# Redesigning a helical minibinder for a Methanobacterium OB-fold domain

The target is a nucleic acid-binding OB-fold domain of the tRNA/helicase type from Methanobacterium. The binder is an 83-residue minibinder. Every structure and every outcome below is computed, not measured: each variant is compared through a structure prediction model's score for its interface, and whether any of these designs binds in reality is unknown.

Target sequence: MVRRIQNNKNQGWEEVKDPEDSIWRPEAIGDEISGIYLCKETDVGIYHSNKYTLETDNGEVDVFGSAVLDKKFDDIPIGYEVKIIYQGEKPSKPPKKPFKLFQVFKRSVNPD

Starting design: NEERRRARRRRQRRARQRRIMRKVIASNVRVIRRKIERAARRDGMSGAIAMALIRMLEQAKQGMFDILDEEDRADEEEERAEQ

Structure prediction before any mutation:
């Protein structure tokens, strides 16, 4: 028996939503995100990128790495509070793509 | 009296660190679990081996949370003794 009465309730189907998504995608200079640095995942996707997870007031948000961000995150212990501010793009000589610039701050969640 | 205030601040810092550590542990366990599941689906790992690894991982997670819970209880005991 198909649960047709549950068609107004989707026939017993439950929508499986995308994971809370939650990739930070800055568009305008000055766009920012802040949160507690929880986790670094390496070898993500077809470009084998790093992905950094921050706990924000609105839940977990992922930040994809890049040459600029990877260097800065290397200097940040897990558990620190992090703020990232998008600073725009800088051109590169072909064939290299323009790269995104960021200002990054860190602080301990238990300062003395 | 100043010593009492310092002790309370230390307990508050430890409690905050434990809250953060729980989130760190959960986030990292989630990543590792996902990689095991992917290995079973795409890389030919046996499903039985994947299930065993996930079980061990979840047991390790729980063991770490139990340690943090015990530290919470120790701080609560310290606070009561101070009163």
């Amino acid at each position: 028996m198909v649960r047709r009465i549950q068609n107004n309730k989707n026939q017993g189907w439950e929508e499986v939503k995308d994971p809370e998504d939650s990739i930070w995608r800055p568009e305008a200079i000055g766009d920012e995100i802040s949160g507690i640095y929880l986790c670094k995942e390496t070898d993500v996707g077809i470009y084998h990128s790093n992905k950094y997870t921050l706990e924000t007031d609105n839940g977990e948000v992922d930040v994809f790495g890049s040459a600029v961000l990877d260097k800065k995150f290397d200097d940040i212990p897990i558990g620190y509070e992090v703020k990232i501010i998008y600073q725009g793009e800088k051109p590169s000589k072909p064939p290299k793509k323009p790269f995104k610039l960021f200002q990054v701050f860190k602080r301990s969640v238990n300062p003395d | 009296n100043e010593e009492r205030r310092r002790a309370r601040r230390r307990r508050q810092r430890r409690a905050r660190q434990r809250r953060i550590m729980r989130k760190v542990i959960a986030s990292n366990v989630r990543v590792i679990r996902r990689k095991i599941e992917r290995a079973a689906r795409r890389d030919g790992m046996s499903g039985a081996i994947a299930m065993a690894l996930i079980r061990m991982l979840e047991q390790a997670k729980q063991g770490m949370f139990d340690i943090l819970d015990e530290e919470d209880r120790a701080d609560e005991e310290e606070e009561r003794a101070e009163q």

In the starting model, helix 1 of the binder makes all the listed contacts. Its early part lies by the target's C-terminal loop, where binder R13 and Q17 rest against target N110, while R16 and I20 meet target V109. R16 also hydrogen-bonds V109's backbone through its side chain.

The middle of the helix crosses target strands. Binder V24 sits against target L38 and I78, S27 touches L38, and V31 covers C39 and E41. N28 contacts C39, and its side chain hydrogen-bonds the backbone of L38. Around this strip lie charge pairs: binder K23 with target E55, R30 with E60, and both R34 and K35 with E41. R34 also has a like charge nearby, target K51.

This starting design is the first baseline. Each variant is built on the baseline of the moment and replaces it only if its predicted binding is better.

## R13E + R16Y

Two arginines near the target's C-terminal loop become a glutamate and a tyrosine. Does the loop accept the exchange?

The variant underperforms the baseline in silico, so neither edit is kept. E13 shifts from target N110 to P111, and Y16 loses both the contact and the hydrogen bond at V109, keeping only a slight touch on I36. Binder I20 also leaves V109. Q17 gains a hydrogen bond to V109's backbone, which evidently does not make up the difference. The likely cost is the loosened grip on V109, though the two edits cannot be separated.

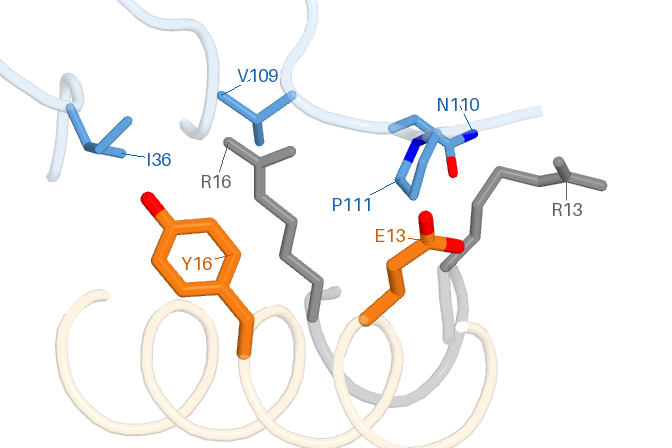
Close-up of R13E + R16Y with target residues I36, V109, N110 and P111; old side chains are gray, new ones orange and the target blue. These views use one predicted model apiece and draw its polar contacts as dashes; the text follows the consensus of the predictions, so the two can differ.

## R16L + V31A

What if R16 becomes a greasy leucine while V31, over the strands, is trimmed to alanine?

Predicted binding is weaker, and the baseline stands. L16 still rests on target V109 but cannot make the arginine's hydrogen bond to its backbone. A31 is left with only slight contact to C39 and E41. Both changes remove something, and the smaller side chain at 31 plausibly leaves the strand surface less well covered.

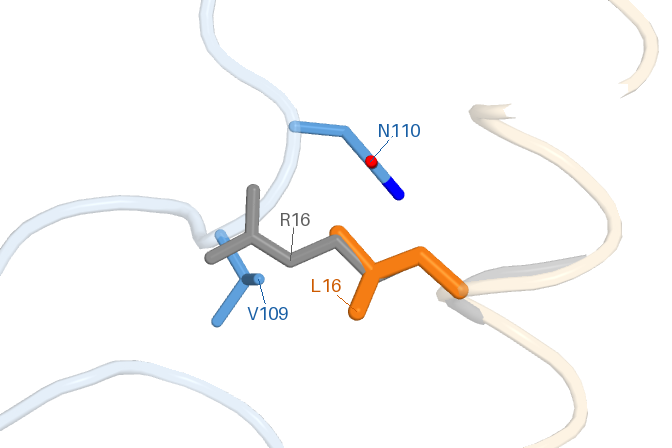
Close-up of R16L with target residues V109 and N110.

## Q17D + V24L

Here Q17, beside target N110, gains a negative charge, and V24, set against L38 and I78, grows by one carbon. Is either change tolerated?

Together they are far inferior to the baseline by the score, and both are dropped. D17 hardly reaches N110. L24 keeps L38 but trades I78 for G79. Nearby, R16 loses V109 and N28 loses C39, while S27 picks up C39. Aspartate's shorter side chain may explain the weak contact at N110, but this pair does not show which edit drives the large drop.

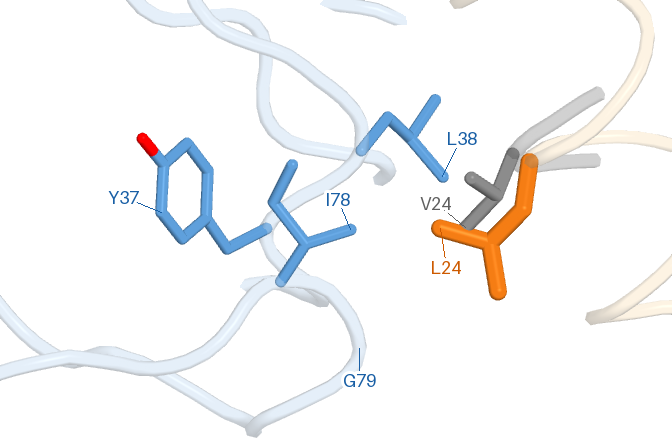
Close-up of V24L with target residues Y37, L38, I78 and G79.

## Q17L + N28W

Can a leucine at 17 and a large tryptophan at 28 add useful surface?

The variant is predicted to bind more weakly than the baseline, which remains in place. The contacts do not explain why. L17 still meets target N110, and W28 keeps both its hydrogen bond to L38's backbone and its contact with C39, even adding I78. S27 gains C39 as well. More listed contacts do not guarantee a better score; the tryptophan's bulk may carry a cost that the contacts do not show.

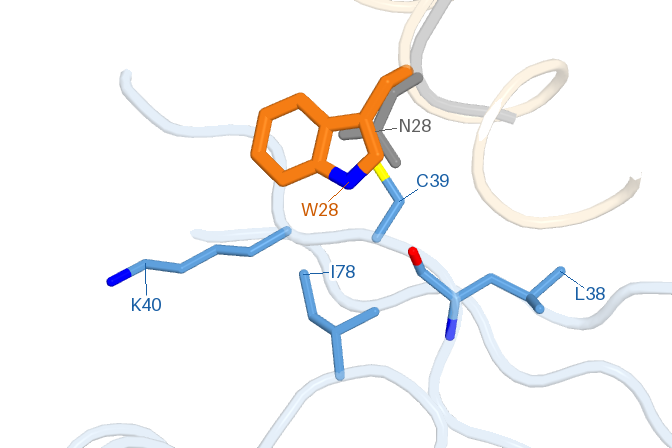
Close-up of N28W with target residues L38, C39, K40 and I78.

## I20T + K23Y

I20 faces target V109, and K23 contacts L38 and pairs with E55. What follows if they become threonine and tyrosine?

Predicted binding falls sharply, and the baseline is unchanged. The model no longer places these residues reliably at the site, so there are no new contacts to interpret. The pair does remove a nonpolar side chain from V109 and a positive charge from E55, and either loss could matter.

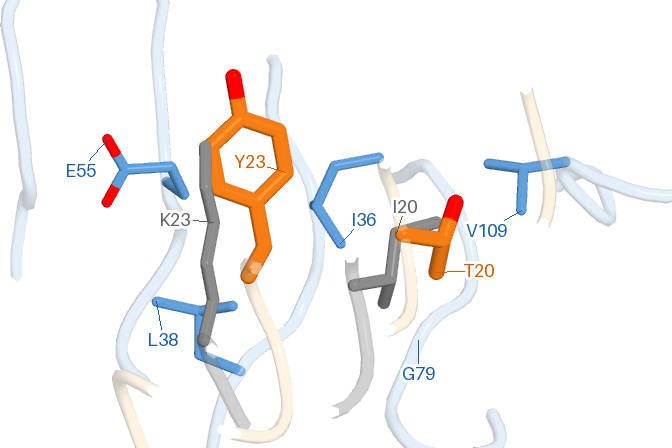
Close-up of I20T + K23Y with target residues I36, L38, E55, G79 and V109.

## V24L + K35Y

V24L returns, now joined by a tyrosine in place of K35, which sits beside target E41. Does the new company matter?

Predicted binding is essentially unchanged, so the baseline is retained. L24 again exchanges I78 for G79. Y35 gives up the salt bridge with E41 but hydrogen-bonds T42, including its backbone, and binder R38 now pairs with E41 and bonds T42's backbone. R16 and I20 lose V109, N28 loses C39, and S27 gains C39. Gains and losses may roughly cancel. V24L is evidently not ruinous in every setting, which casts some suspicion on Q17D in the earlier pair without proving it.

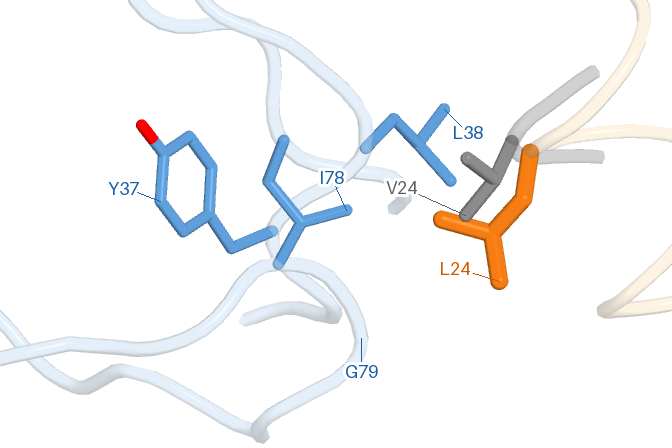
Close-up of V24L with target residues Y37, L38, I78 and G79.

## Q17I + S27T

Would a branched nonpolar side chain at 17 and one extra methyl group at 27 help?

By the score, this variant matches the baseline, and neither edit is carried forward. I17 stays against target N110. T27 keeps L38, adds C39 and hydrogen-bonds E60, while K23 loses its contact with L38. The added contacts bring no predicted benefit, perhaps because the loss at K23 offsets them.

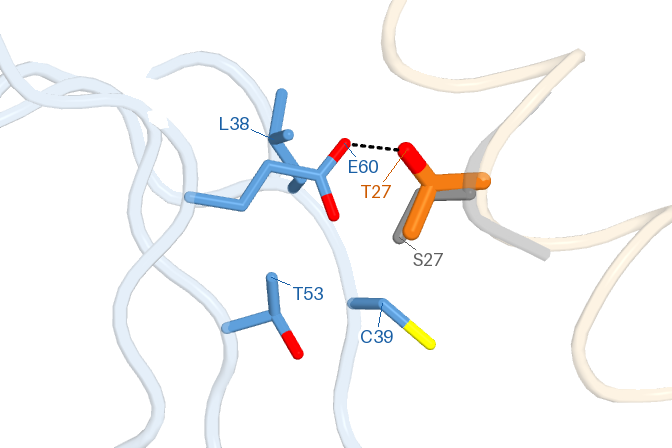
Close-up of S27T with target residues L38, C39, T53 and E60.

## Q17V + R30K

Valine now replaces Q17, and R30, paired with target E60, becomes lysine. Is arginine itself needed, or just its charge?

The score barely moves, and the baseline stays as it was. V17 still touches N110, and K30 keeps the salt bridge with E60. The simplest inference is that a positive charge at 30 is enough here.

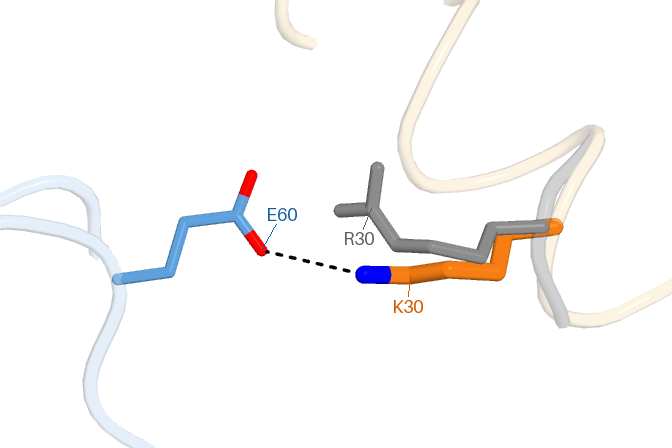
Close-up of R30K with target residue E60.

## V31F + K35Q

Can the patch over target C39 and E41 take an aromatic ring at 31, with a neutral glutamine at 35?

This variant is predicted to bind much more weakly, and it is set aside. Its placement at the site is too uncertain for the new contacts to be read. The ring may be too large for the space valine fills, and glutamine cannot form K35's salt bridge with E41; the pair leaves their shares unresolved.

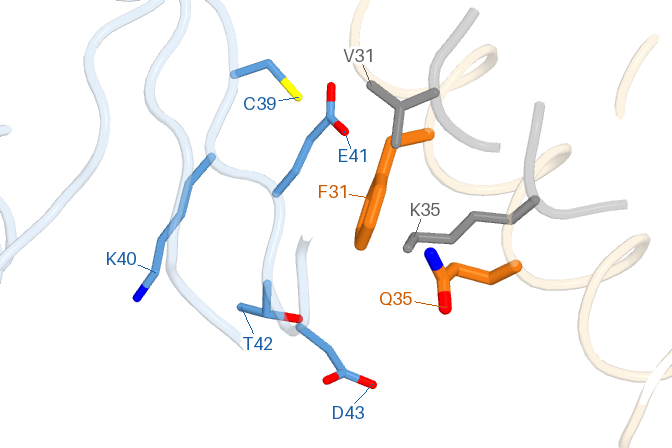
Close-up of V31F + K35Q with target residues C39, K40, E41, T42 and D43.

## Q17Y + S27A

Next, position 17 receives a tyrosine by the C-terminal loop, and S27, against target L38, loses its hydroxyl. What does the pair do?

It outperforms the baseline in silico, so both edits are carried forward. Where Q17 met only N110, Y17 reaches V109, N110 and P111. A27 keeps L38 and adds C39. R16 loses V109 and K23 loses L38, yet the balance is favorable. A broad aromatic side chain suits a loop containing proline, and a small nonpolar one suits L38 and C39, but the credit belongs to the pair.

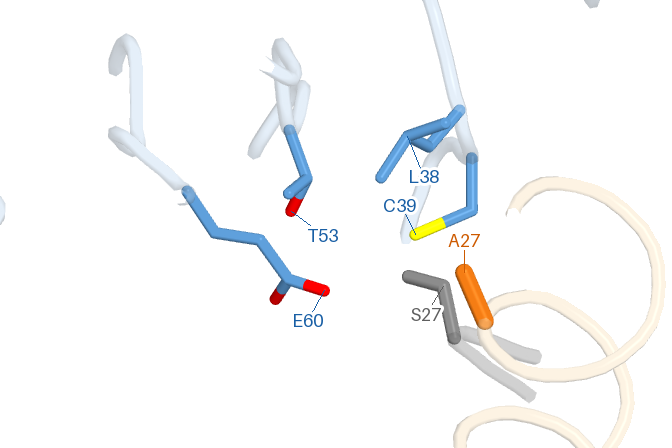
Close-up of S27A with target residues L38, C39, T53 and E60.

## R13A + L57V

In the new baseline, R13 only grazes target P111, and L57, on helix 2, has no steady target contact. What if they become alanine and valine?

Predicted binding is improved, and both edits join the baseline, which now carries R13A, Q17Y, S27A and L57V. A13 settles against P111, a plausible match between small nonpolar groups. V57 touches the target no more than L57 did, so any contribution from it would have to be indirect, and this pair cannot rule one out.

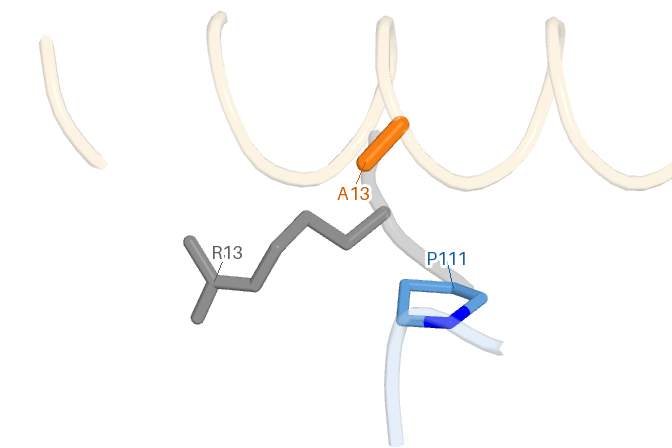
Close-up of R13A with target residue P111.

## I20L + V31R

I20 now contacts target I36 as well as V109. Can it become leucine while V31, over C39 and E41, becomes arginine?

The variant is far inferior by the score, and the baseline holds. The model no longer settles either residue at the interface. Arginine could in principle pair with E41, but it also puts a long charged chain where a compact nonpolar one covered C39. That is a reasonable suspect, not an isolated cause.

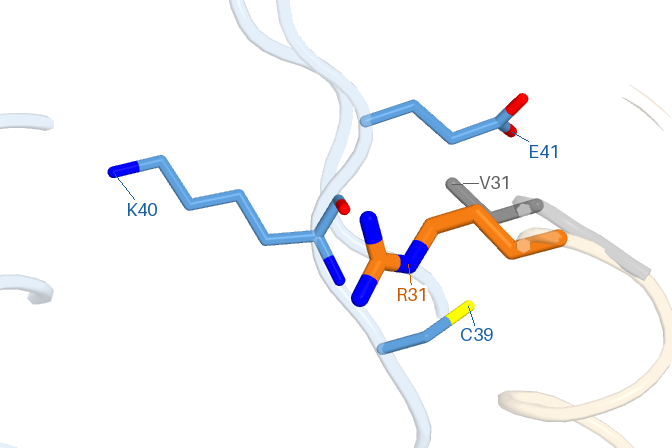
Close-up of V31R with target residues C39, K40 and E41.

## N28H + R38F

What happens when N28 becomes histidine and R38, lightly touching target D43, becomes phenylalanine?

Predicted binding is reduced, so neither edit is adopted. H28 keeps C39 but loses the hydrogen bond to L38's backbone, and F38 has no steady target contact. Y17 also loses V109, N110 and P111. R16 regains V109, K23 regains L38 and K35 pairs with E41, without rescuing the score. The missing hydrogen bond and the displaced tyrosine both fit the decline.

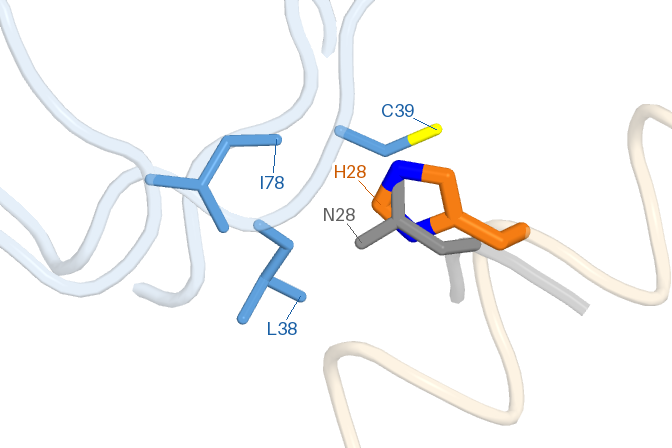
Close-up of N28H with target residues L38, C39 and I78.

## R30D + D66E

R30 pairs with target E60; D66, on helix 2, has no steady contact with the target. Can the first reverse its charge while the second merely lengthens?

The result is inferior to the baseline, which is kept. D30 loses the salt bridge and makes no steady contact, as expected when one negative charge faces another. E66 remains without a steady target contact, so R30D is the likelier cause.

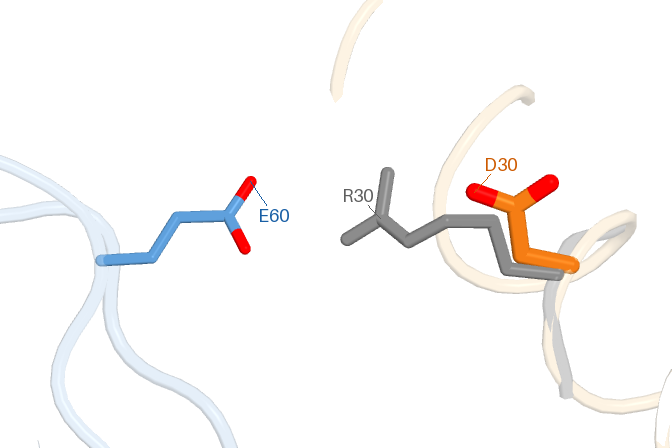
Close-up of R30D with target residue E60.

## I20L + K35L

Leucine is tried again at 20, this time with a second leucine replacing K35, which lightly touches target T42. Is this combination easier to accept?

It still underperforms, and the baseline does not change. L20 retains both I36 and V109, while L35 has no steady contact. A13 loses P111, and R38 gains a hydrogen bond to D43's backbone. The lost contact at P111 may contribute, but the contacts give no clear account of the drop.

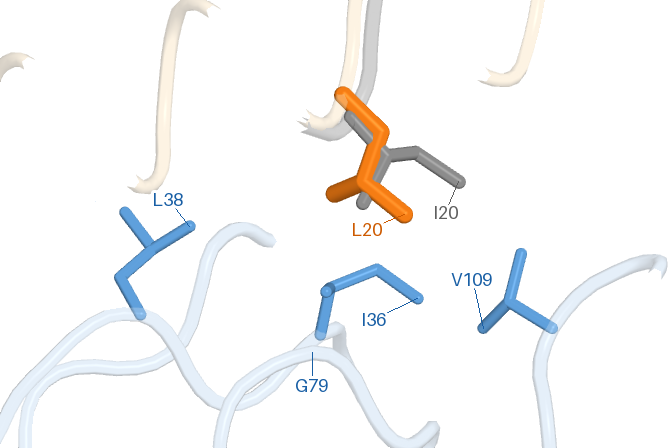
Close-up of I20L with target residues I36, L38, G79 and V109.

## D69A + E70A

Finally, two acidic residues on helix 2, neither in steady contact with the target, become alanine. Does removing their charge matter?

Predicted binding is unchanged, and the edits are not carried forward. Neither position gains a steady contact, which fits the flat result.

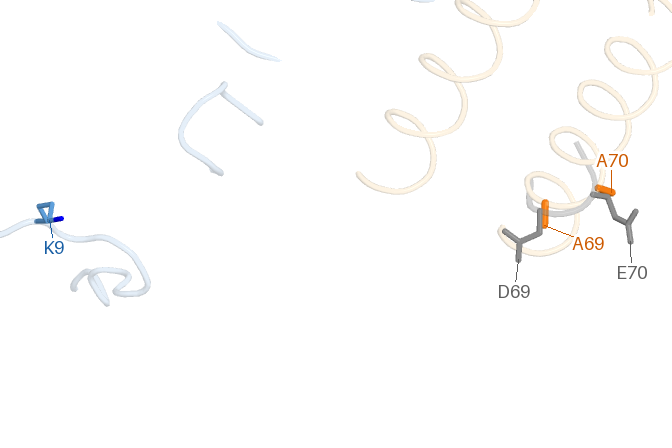
Close-up of D69A + E70A with target residue K9.

## The final design

The best design by the score is the baseline carrying R13A, Q17Y, S27A and L57V. It is predicted to bind more tightly than the starting design.

Final design: NEERRRARRRRQARARYRRIMRKVIAANVRVIRRKIERAARRDGMSGAIAMALIRMVEQAKQGMFDILDEEDRADEEEERAEQ

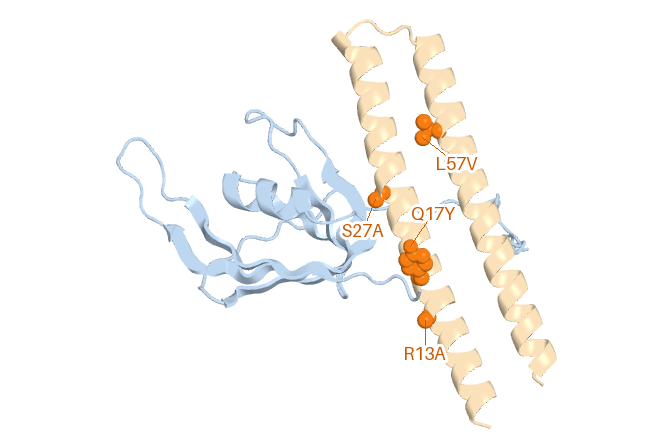
The whole final complex, with the target pale blue, the binder pale orange and the side chains that differ from the start shown as orange spheres.

## What this target wants from a binder

The predictions favor one helix that lays a nonpolar strip across the strands, flanks it with positive charge and reaches the C-terminal loop.

At that loop, the improved designs have tyrosine at 17 and alanine at 13, beside target V109, N110 and P111. Isoleucine or valine at 17 is neutral in the pairs tried, while aspartate and leucine appear only in weaker ones. Isoleucine at 20 is worth keeping: threonine and leucine both occur only in losing pairs, though never alone.

Over the strands, valine at 31 looks well sized for C39 and E41, since alanine, phenylalanine and arginine all accompany losses. Alanine at 27 is part of an improvement. Valine at 24 is a sound default, with leucine's effect unsettled. Asparagine at 28 hydrogen-bonds L38's backbone, and neither tryptophan nor histidine improves on it in the pairs tested.

Target E41, E55 and E60 call for positive partners. At 30, lysine serves as well as arginine in the pair tested, whereas aspartate goes with a loss. K23 and R34 fill the same role opposite E55 and E41, although R34 is never varied and K23 only once, alongside another edit. What to avoid, then, is negative charge facing these glutamates, and bulky or charged side chains in place of the compact valine at 31.